# Mutating a minibinder against Mucilaginibacter DNA polymerase subunit beta

Target sequence (possibly one domain of the protein): MLQDSPIFQSQEFINLCEVHKIKELYAFGSLAKGTATDDSDVDLIVELYETDPVFKGKLLLSLYSKLESYFKKKVDLLTFDSIKNPILEEYIGTSKQIVYARELQES

Starting binder, 87 residues: MTEEELFERARRQYRRAMRILKRMEEEADRNPELFPEDEELMEQIYGIAAAIQSSPPDRAEELETLQREVERVAEEFAARIAARRRR

Here is the predicted structure of the unmutated complex.
Amino acid sequence: MLQDSPIFQSQEFINLCEVHKIKELYAFGSLAKGTATDDSDVDLIVELYETDPVFKGKLLLSLYSKLESYFKKKVDLLTFDSIKNPILEEYIGTSKQIVYARELQES
Amino acid sequence: MTEEELFERARRQYRRAMRILKRMEEEADRNPELFPEDEELMEQIYGIAAAIQSSPPDRAEELETLQREVERVAEEFAARIAARRRR
């Protein structure tokens, strides 16, 4: 399970997700398929609680920057709204794995 | 061109646009008197960032529209800097 990987279990990663009010974060692409190399990009899909476009955009811009710093790699960050294309839905749906969920953190 | 290649090209273009917006935010942070955090231009930059992340990556018209929006805010950003130099 990709979620059990040390990079997704660190306090730094979890705090980054909490600070940005992430509801769920998924990996897809080569990372989720187990074909990633040291040169691979990190492909992520995020769902945020924030709905206002200005505040959401600020969170997404910050999150994009901080995730690239955390992974030391190029990051592609999408939202589920961008996945209304059938080709994308199929590509992502067959490979995506959850790596953070706020509900699983609450106790 | 395959569906997968179109997807990868769109992701590269979205990533480039996000970097341009991030560079503008960083420059604005260095010039807070010229770019107050809560004024209209900054709200436009953030709105475009949200739109980029919500757009279907395989639609050329939407990508072209987003690219034009990034250019527009970049031109307004540069014009404000140029106006300060005349001082």
């Amino acid at each position: 399970m990709l979620q059990d990987s040390p990079i997704f279990q660190s306090q730094e990663f979890i705090n980054l997700c909490e600070v940005h009010k992430i509801k769920e974060l998924y990996a897809f692409g080569s990372l989720a398929k187990g074909t990633a190399t040291d040169d691979s990009d990190v492909d992520l899909i995020v769902e945020l609680y924030e709905t206002d476009p200005v505040f959401k955009g600020k969170l997404l811009l910050s999150l994009y920057s901080k995730l690239e710093s955390y992974f030391k790699k190029k990051v592609d960050l999408l939202t589920f709204d961008s996945i209304k294309n059938p080709i994308l839905e199929e590509y992502i749906g067959t490979s995506k794995q959850i790596v953070y969920a706020r509900e699983l953190q609450e106790s | 061109m395959t569906e997968e290649e179109l997807f990868e090209r769109a992701r590269r273009q979205y990533r480039r646009a996000m970097r341009i917006l991030k560079r503008m935010e960083e420059e604005a942070d260095r010039n807070p008197e010229l770019f107050p955090e809560d004024e209209e231009l900054m709200e436009q930059i953030y709105g475009i960032a949200a739109a980029i992340q919500s757009s279907p990556p395989d639609r050329a018209e939407e990508l072209e529209t987003l690219q034009r929006e990034v250019e527009r805010v970049a031109e307004e950003f540069a014009a404000r800097i140029a106006a300060r130099r005349r001082r």

The site spanned a target helix (P53 to S65), a strand (V75 to T79) and a loop (N85 to L88), which the binder faced with two helices. All structures and binding outcomes here were predicted by computer, not measured. Each mutant was made from and compared with the parent, the best design up to that point.

## D58H

Binder loop residue D58 hydrogen-bonded to target N85. Histidine left predicted binding unchanged and was not kept. It made the same bond, suggesting that the charge was unnecessary.

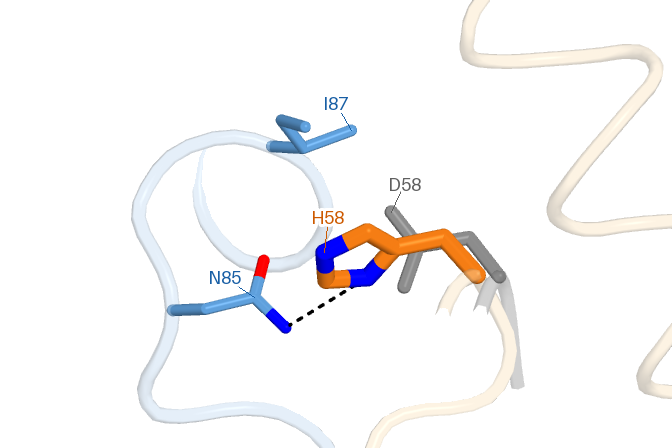
D58H beside target N85 and I87, with the old side chain gray, the new one orange and target residues blue. Each close-up shows one of several predicted models, with close polar atoms joined by dashes; some don't hold up in repeat predictions, and the text doesn't count them.

## R19P

In binder helix 1, R19 hydrogen-bonded to target Y64 and formed a salt bridge with E68. Predicted binding was stronger with proline, and this mutant became the parent. P19 only grazed target Y64, but binder Y14 now lay against target Y64 and D76 and bonded to the L77 backbone. Proline tends to disturb helices, so a local adjustment may have brought Y14 into place.

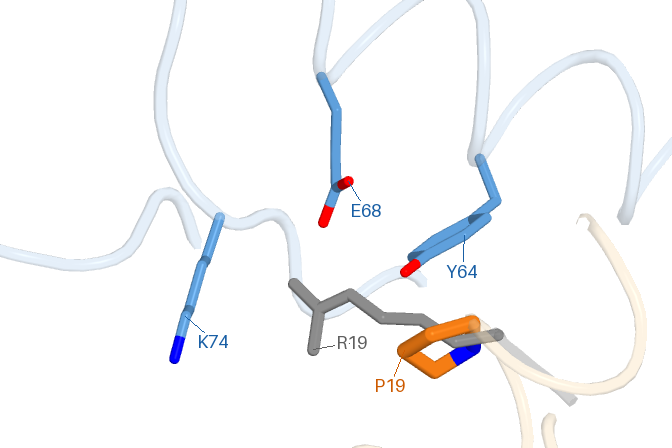
R19P near target Y64, E68 and K74.

## E43H

E43, in binder helix 2, rested against target V54. Histidine was predicted to be tolerated, and the parent stayed. The contact persisted, apparently needing no acidic group.

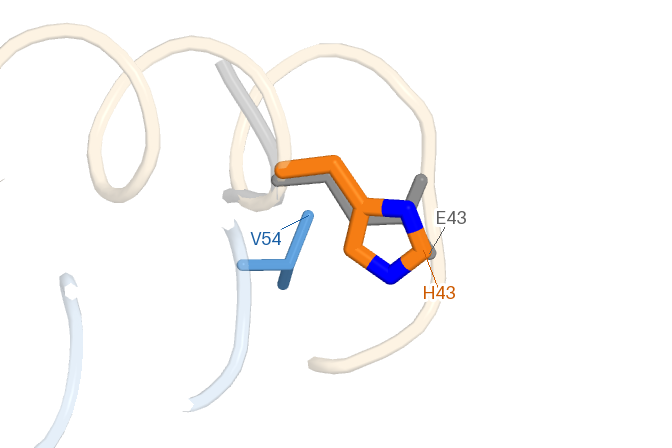
E43H beside target V54.

## A50V/Q53V

In binder helix 2, A50 scarcely reached target P53, G57 and L60, while Q53 touched L60 and hydrogen-bonded to L77, T79 and S82. Predicted affinity increased, and both valines were carried forward. Binder V50 met target P53 and K56; binder V53 nestled among target L60, L77 and L78, keeping the backbone bond to T79. Better nonpolar packing probably helped, though neither mutation was tested alone.

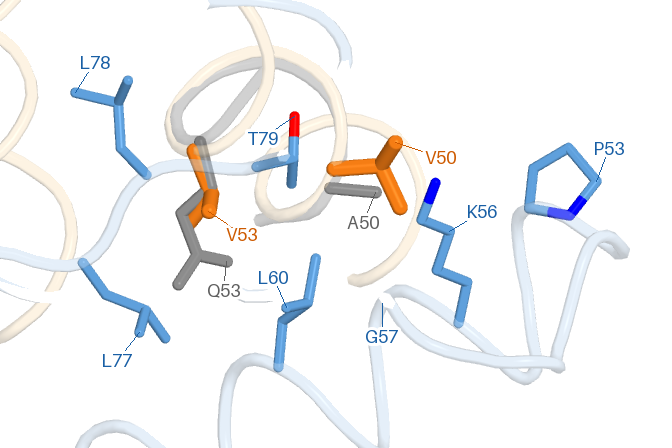
A50V/Q53V among target P53, K56, L60 and L77 to T79.

## F7V/P19H

In binder helix 1, F7 contacted target L78 and L88, and P19 by now leaned on Y64. The pair was predicted to be damaging. V7 had no lasting contact, while H19 hydrogen-bonded to target Y64 and E68. Losing the aromatic ring, the proline or both may have outweighed those bonds.

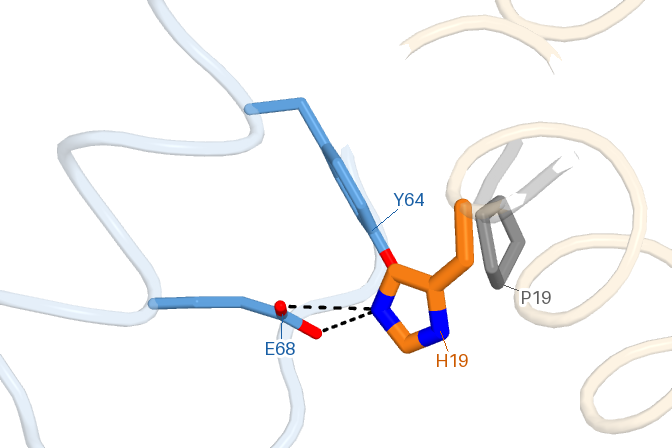
P19H with target Y64 and E68.

## Y14F/E43Q

Binder Y14 lay against target Y64, D76 and L77 and bonded to the V75 and L77 backbone; binder E43 touched target V54. Predicted affinity held level, and the parent was retained. F14 and Q43 preserved the packing, suggesting that the tyrosine's hydrogen bonds were dispensable.

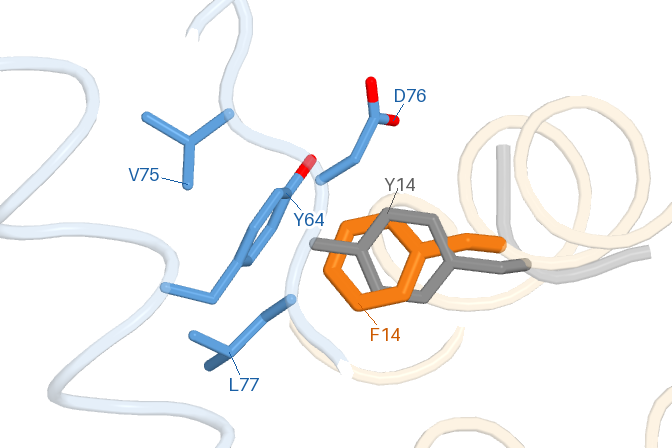
Y14F against target Y64, V75, D76 and L77.

## V53M/S55T

Binder V53 sat among target L60, L77 and L78, and binder loop residue S55 brushed target S82. This mutant's predicted binding was weaker. Both M53 and binder F7 lost touch with target L78, while T55 remained peripheral. The longer methionine may have fitted this spot poorly.

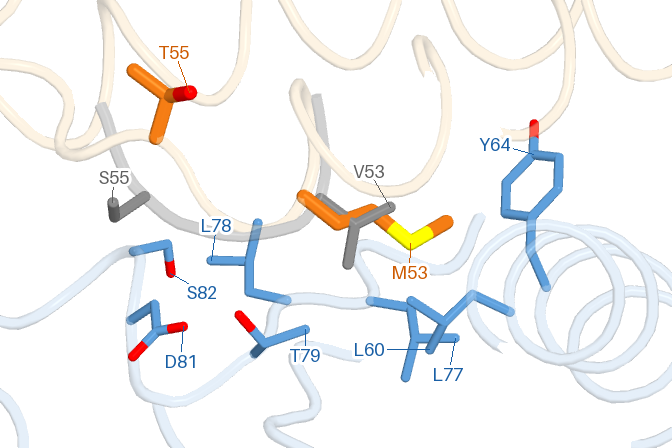
V53M/S55T near target L60, L77, L78 and S82.

## P57A

Binder loop residue P57 had no stable target contact in the parent. Predicted affinity decreased with alanine. A57 gained a backbone hydrogen bond to target S82, but binder V53 lost target L77. Proline's rigidity may have helped position the end of helix 2.

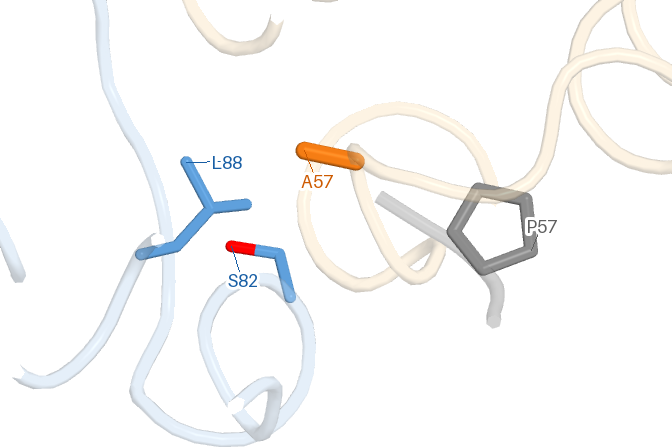
P57A near target S82 and L88, with the old binder superimposed on the new pose.

## S55T

Binder S55, at the fringe of target S82, was next mutated alone. Predicted binding stayed about the same, so the parent stood. T55 likewise only skimmed S82. This pointed to methionine as the likely liability in V53M/S55T.

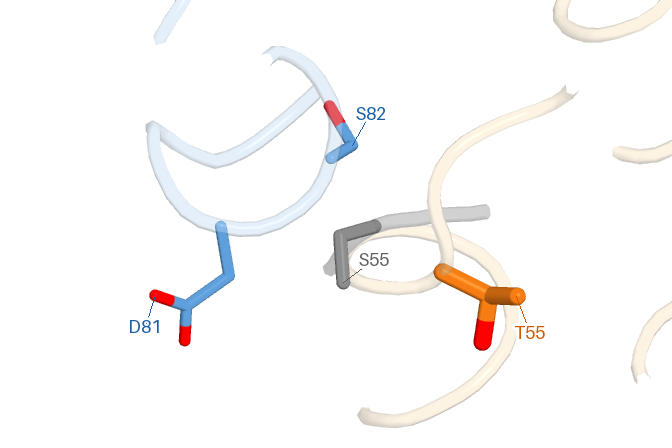
S55T beside target D81 and S82.

## P19L

Binder P19 rested on target Y64. Leucine weakened predicted binding. L19 made no persistent contact, and binder Y14 lost its packing against target D76 along with its bonds to the strand. This supported the idea that proline acted indirectly, by positioning Y14.

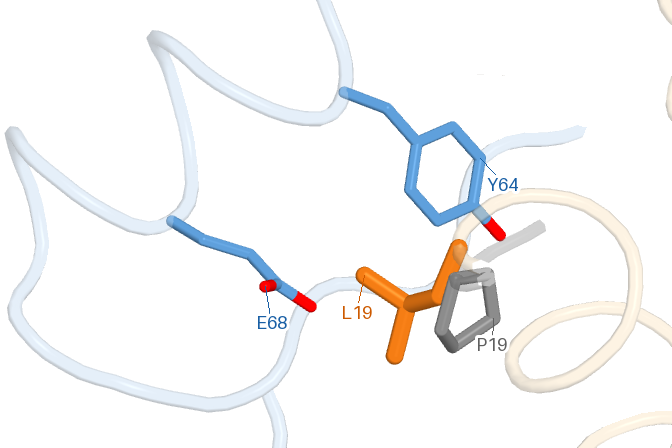
P19L near target Y64 and E68.

## V50I/S54Q

In binder helix 2, V50 contacted target P53 and K56, while S54 lightly touched T79, D81 and S82. Predicted affinity fell sharply. I50 exchanged target P53 for L60, Q54 hydrogen-bonded to target D81, and binder A49 lost target L61. Extra bulk at either position may have unseated the helix.

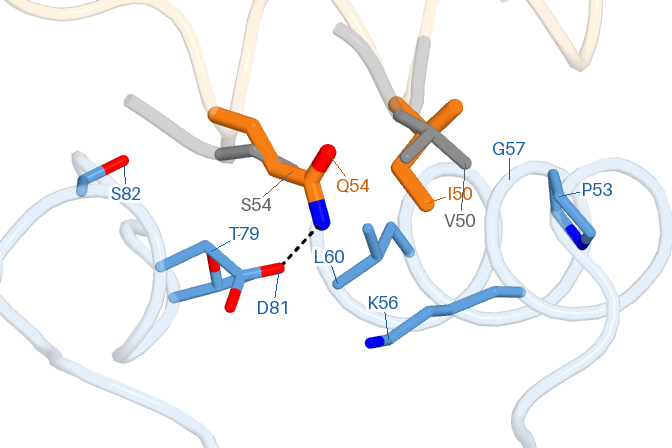
V50I/S54Q among target P53, K56, L60, T79 and D81.

## L21A/E37Y

L21 in binder helix 1 touched target L61, and binder loop residue E37 formed a salt bridge with target K58. Together the mutations were predicted to be damaging. A21 hardly reached L61, and Y37 only grazed target V54. The lost packing, the lost charge pair or both could have been responsible.

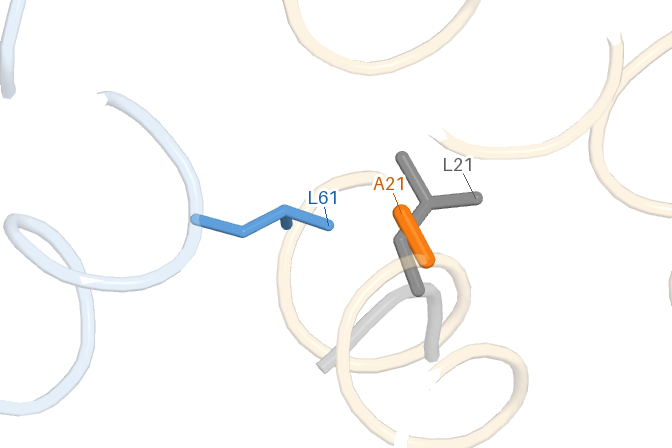
L21A beside target L61.

## E4I

E4, early in binder helix 1, had no regular partner on the target. Isoleucine was predicted to be tolerated but was not adopted. It reached target I87 and Y91; the contacts did not explain why this brought no gain.

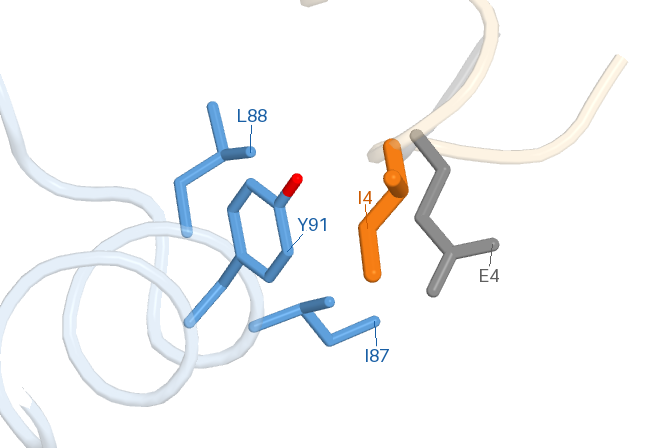
E4I near target I87, L88 and Y91.

## E3D/F7Y

Binder E3 touched target I87, and binder F7 lay on target L78 and L88. Predicted affinity was essentially unaltered, leaving the parent in place. D3 kept I87, and Y7 kept L88 but not L78. Another aromatic ring apparently sufficed.

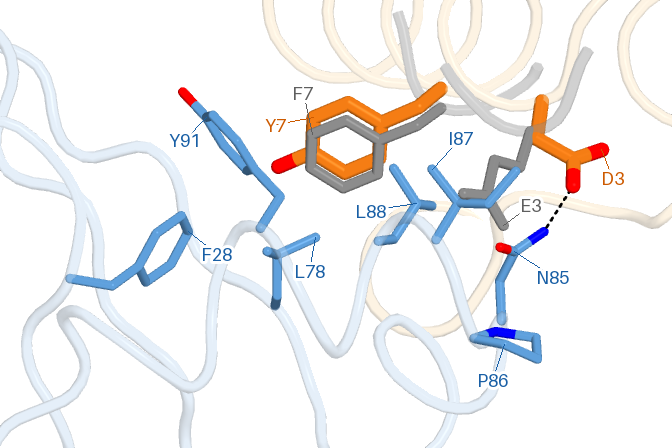
E3D/F7Y near target F28, L78, I87, L88 and Y91.

## Y14A/K22Y

Binder Y14 bridged target Y64 and the strand, while K22, further along helix 1, touched target S65. Predicted binding was much weaker. A14 lost the tyrosine's contacts, whereas Y22 kept target S65 and added L61. Removing the ring at position 14 seemed the likelier cause, although it was not isolated.

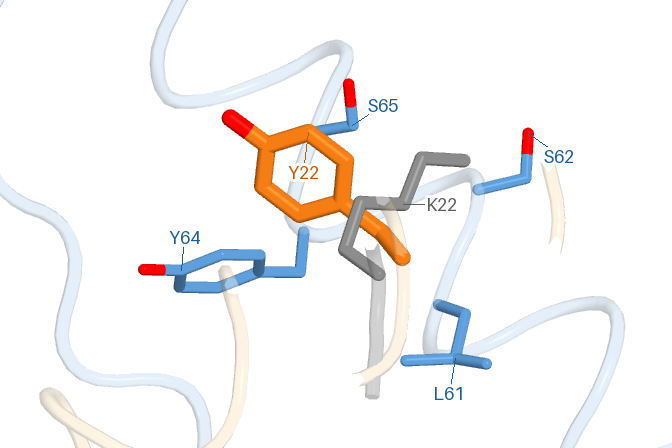
K22Y beside target L61, S62, Y64 and S65.

## Y14M/R15I

Binder Y14 contacted target Y64, D76 and L77, and its neighbor R15 formed a salt bridge with D76. The double mutation lowered predicted affinity. The binder shifted, with M14 retaining only target Y64 and I15 finding no steady partner. A poorer fit to the strand, through either mutation, was a plausible cause.

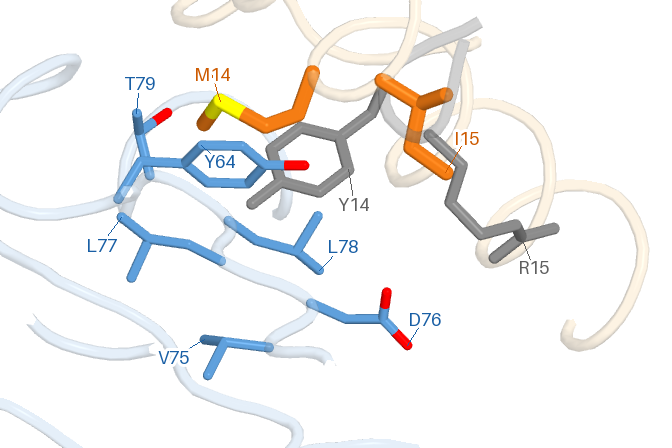
Y14M/R15I near target Y64 and V75 to T79.

## F7G

The ring of binder F7 lay against target L78 and L88. Glycine was predicted to be severely damaging. Those contacts vanished, and helix 2 lost some packing too. The ring probably anchored this end of the binder, and glycine may also have destabilized helix 1.

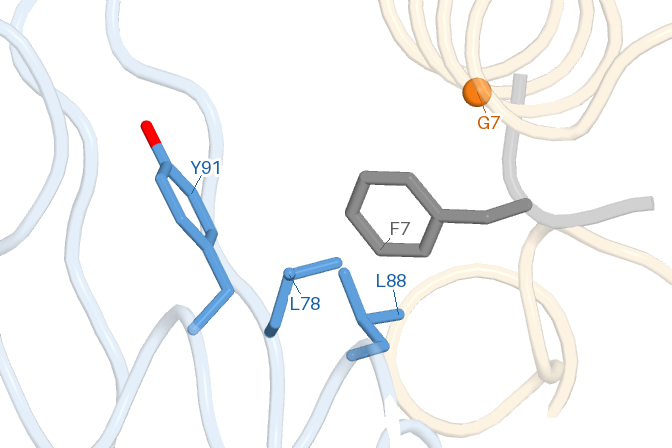
F7G near target L78, L88 and Y91.

## A49D

A49, in binder helix 2, touched target L61. With aspartate, predicted affinity decreased. D49 met target G57 instead, and binder L21 also lost L61. A charged group was probably ill suited to this nonpolar patch.

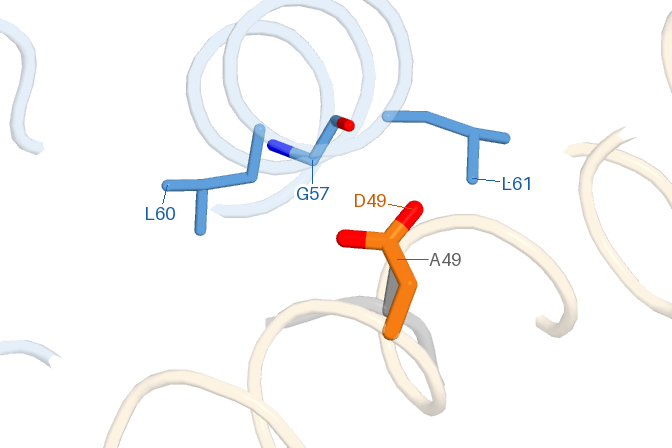
A49D beside target G57, L60 and L61.

## E8I/Y46S

E8 in binder helix 1 made no lasting contact, whereas Y46 in helix 2 covered target V54, G57, K58 and L61. Predicted binding was far weaker. I8 stayed unengaged, and S46 bonded to the target V54 backbone but lost K58 and L61. The missing aromatic surface was the likelier cause, though the mutations were not separated.

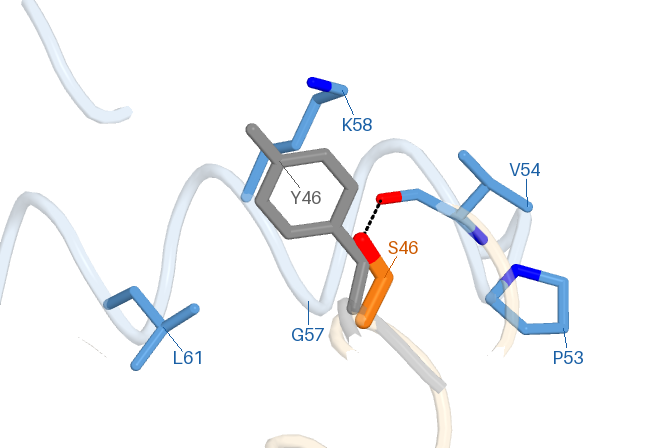
Y46S against target P53, V54, G57, K58 and L61.

## The final design: R19P/A50V/Q53V

The best design carried R19P/A50V/Q53V. Its predicted binding was far stronger than the starting binder's, and its interface was modelled with confidence.

Final sequence: MTEEELFERARRQYRRAMPILKRMEEEADRNPELFPEDEELMEQIYGIAVAIVSSPPDRAEELETLQREVERVAEEFAARIAARRRR

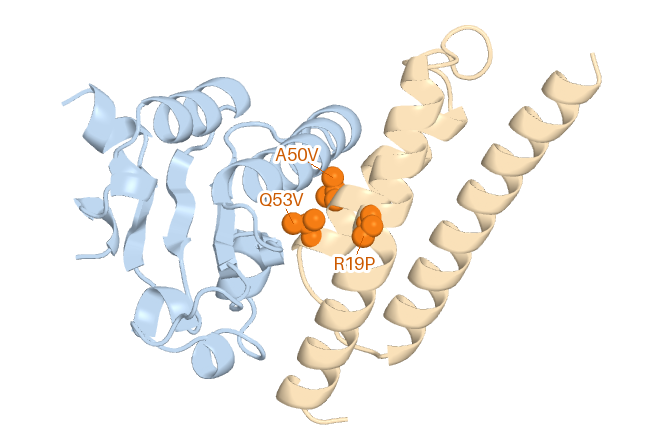
The final complex, with the target pale blue, the binder pale orange and the R19P/A50V/Q53V side chains as orange spheres.

## What the target wanted from a binder

The predictions favored aromatic side chains at binder position 7 (against target L78 and L88), position 14 (between target Y64 and the strand) and position 46 (over target V54 to L61). Phenylalanine and tyrosine both served at 7 and 14. They also favored compact nonpolar residues along binder helix 2, namely A49, V50 and V53, and prolines at 19 and 57, probably for backbone shape. Binder L21 against target L61, and the salt bridges from binder R15 and E37 to target D76 and K58, looked worth keeping, though each was changed only in a double mutant.

The changes to avoid, by these predictions, were removing the aromatic rings, replacing either proline, putting an acid at 49 and adding bulk around 50, 53 and 54. The substitutions tried at binder positions 3, 4, 43, 55 and 58 made little difference, and new hydrogen bonds did not rescue mutants that had lost nonpolar packing.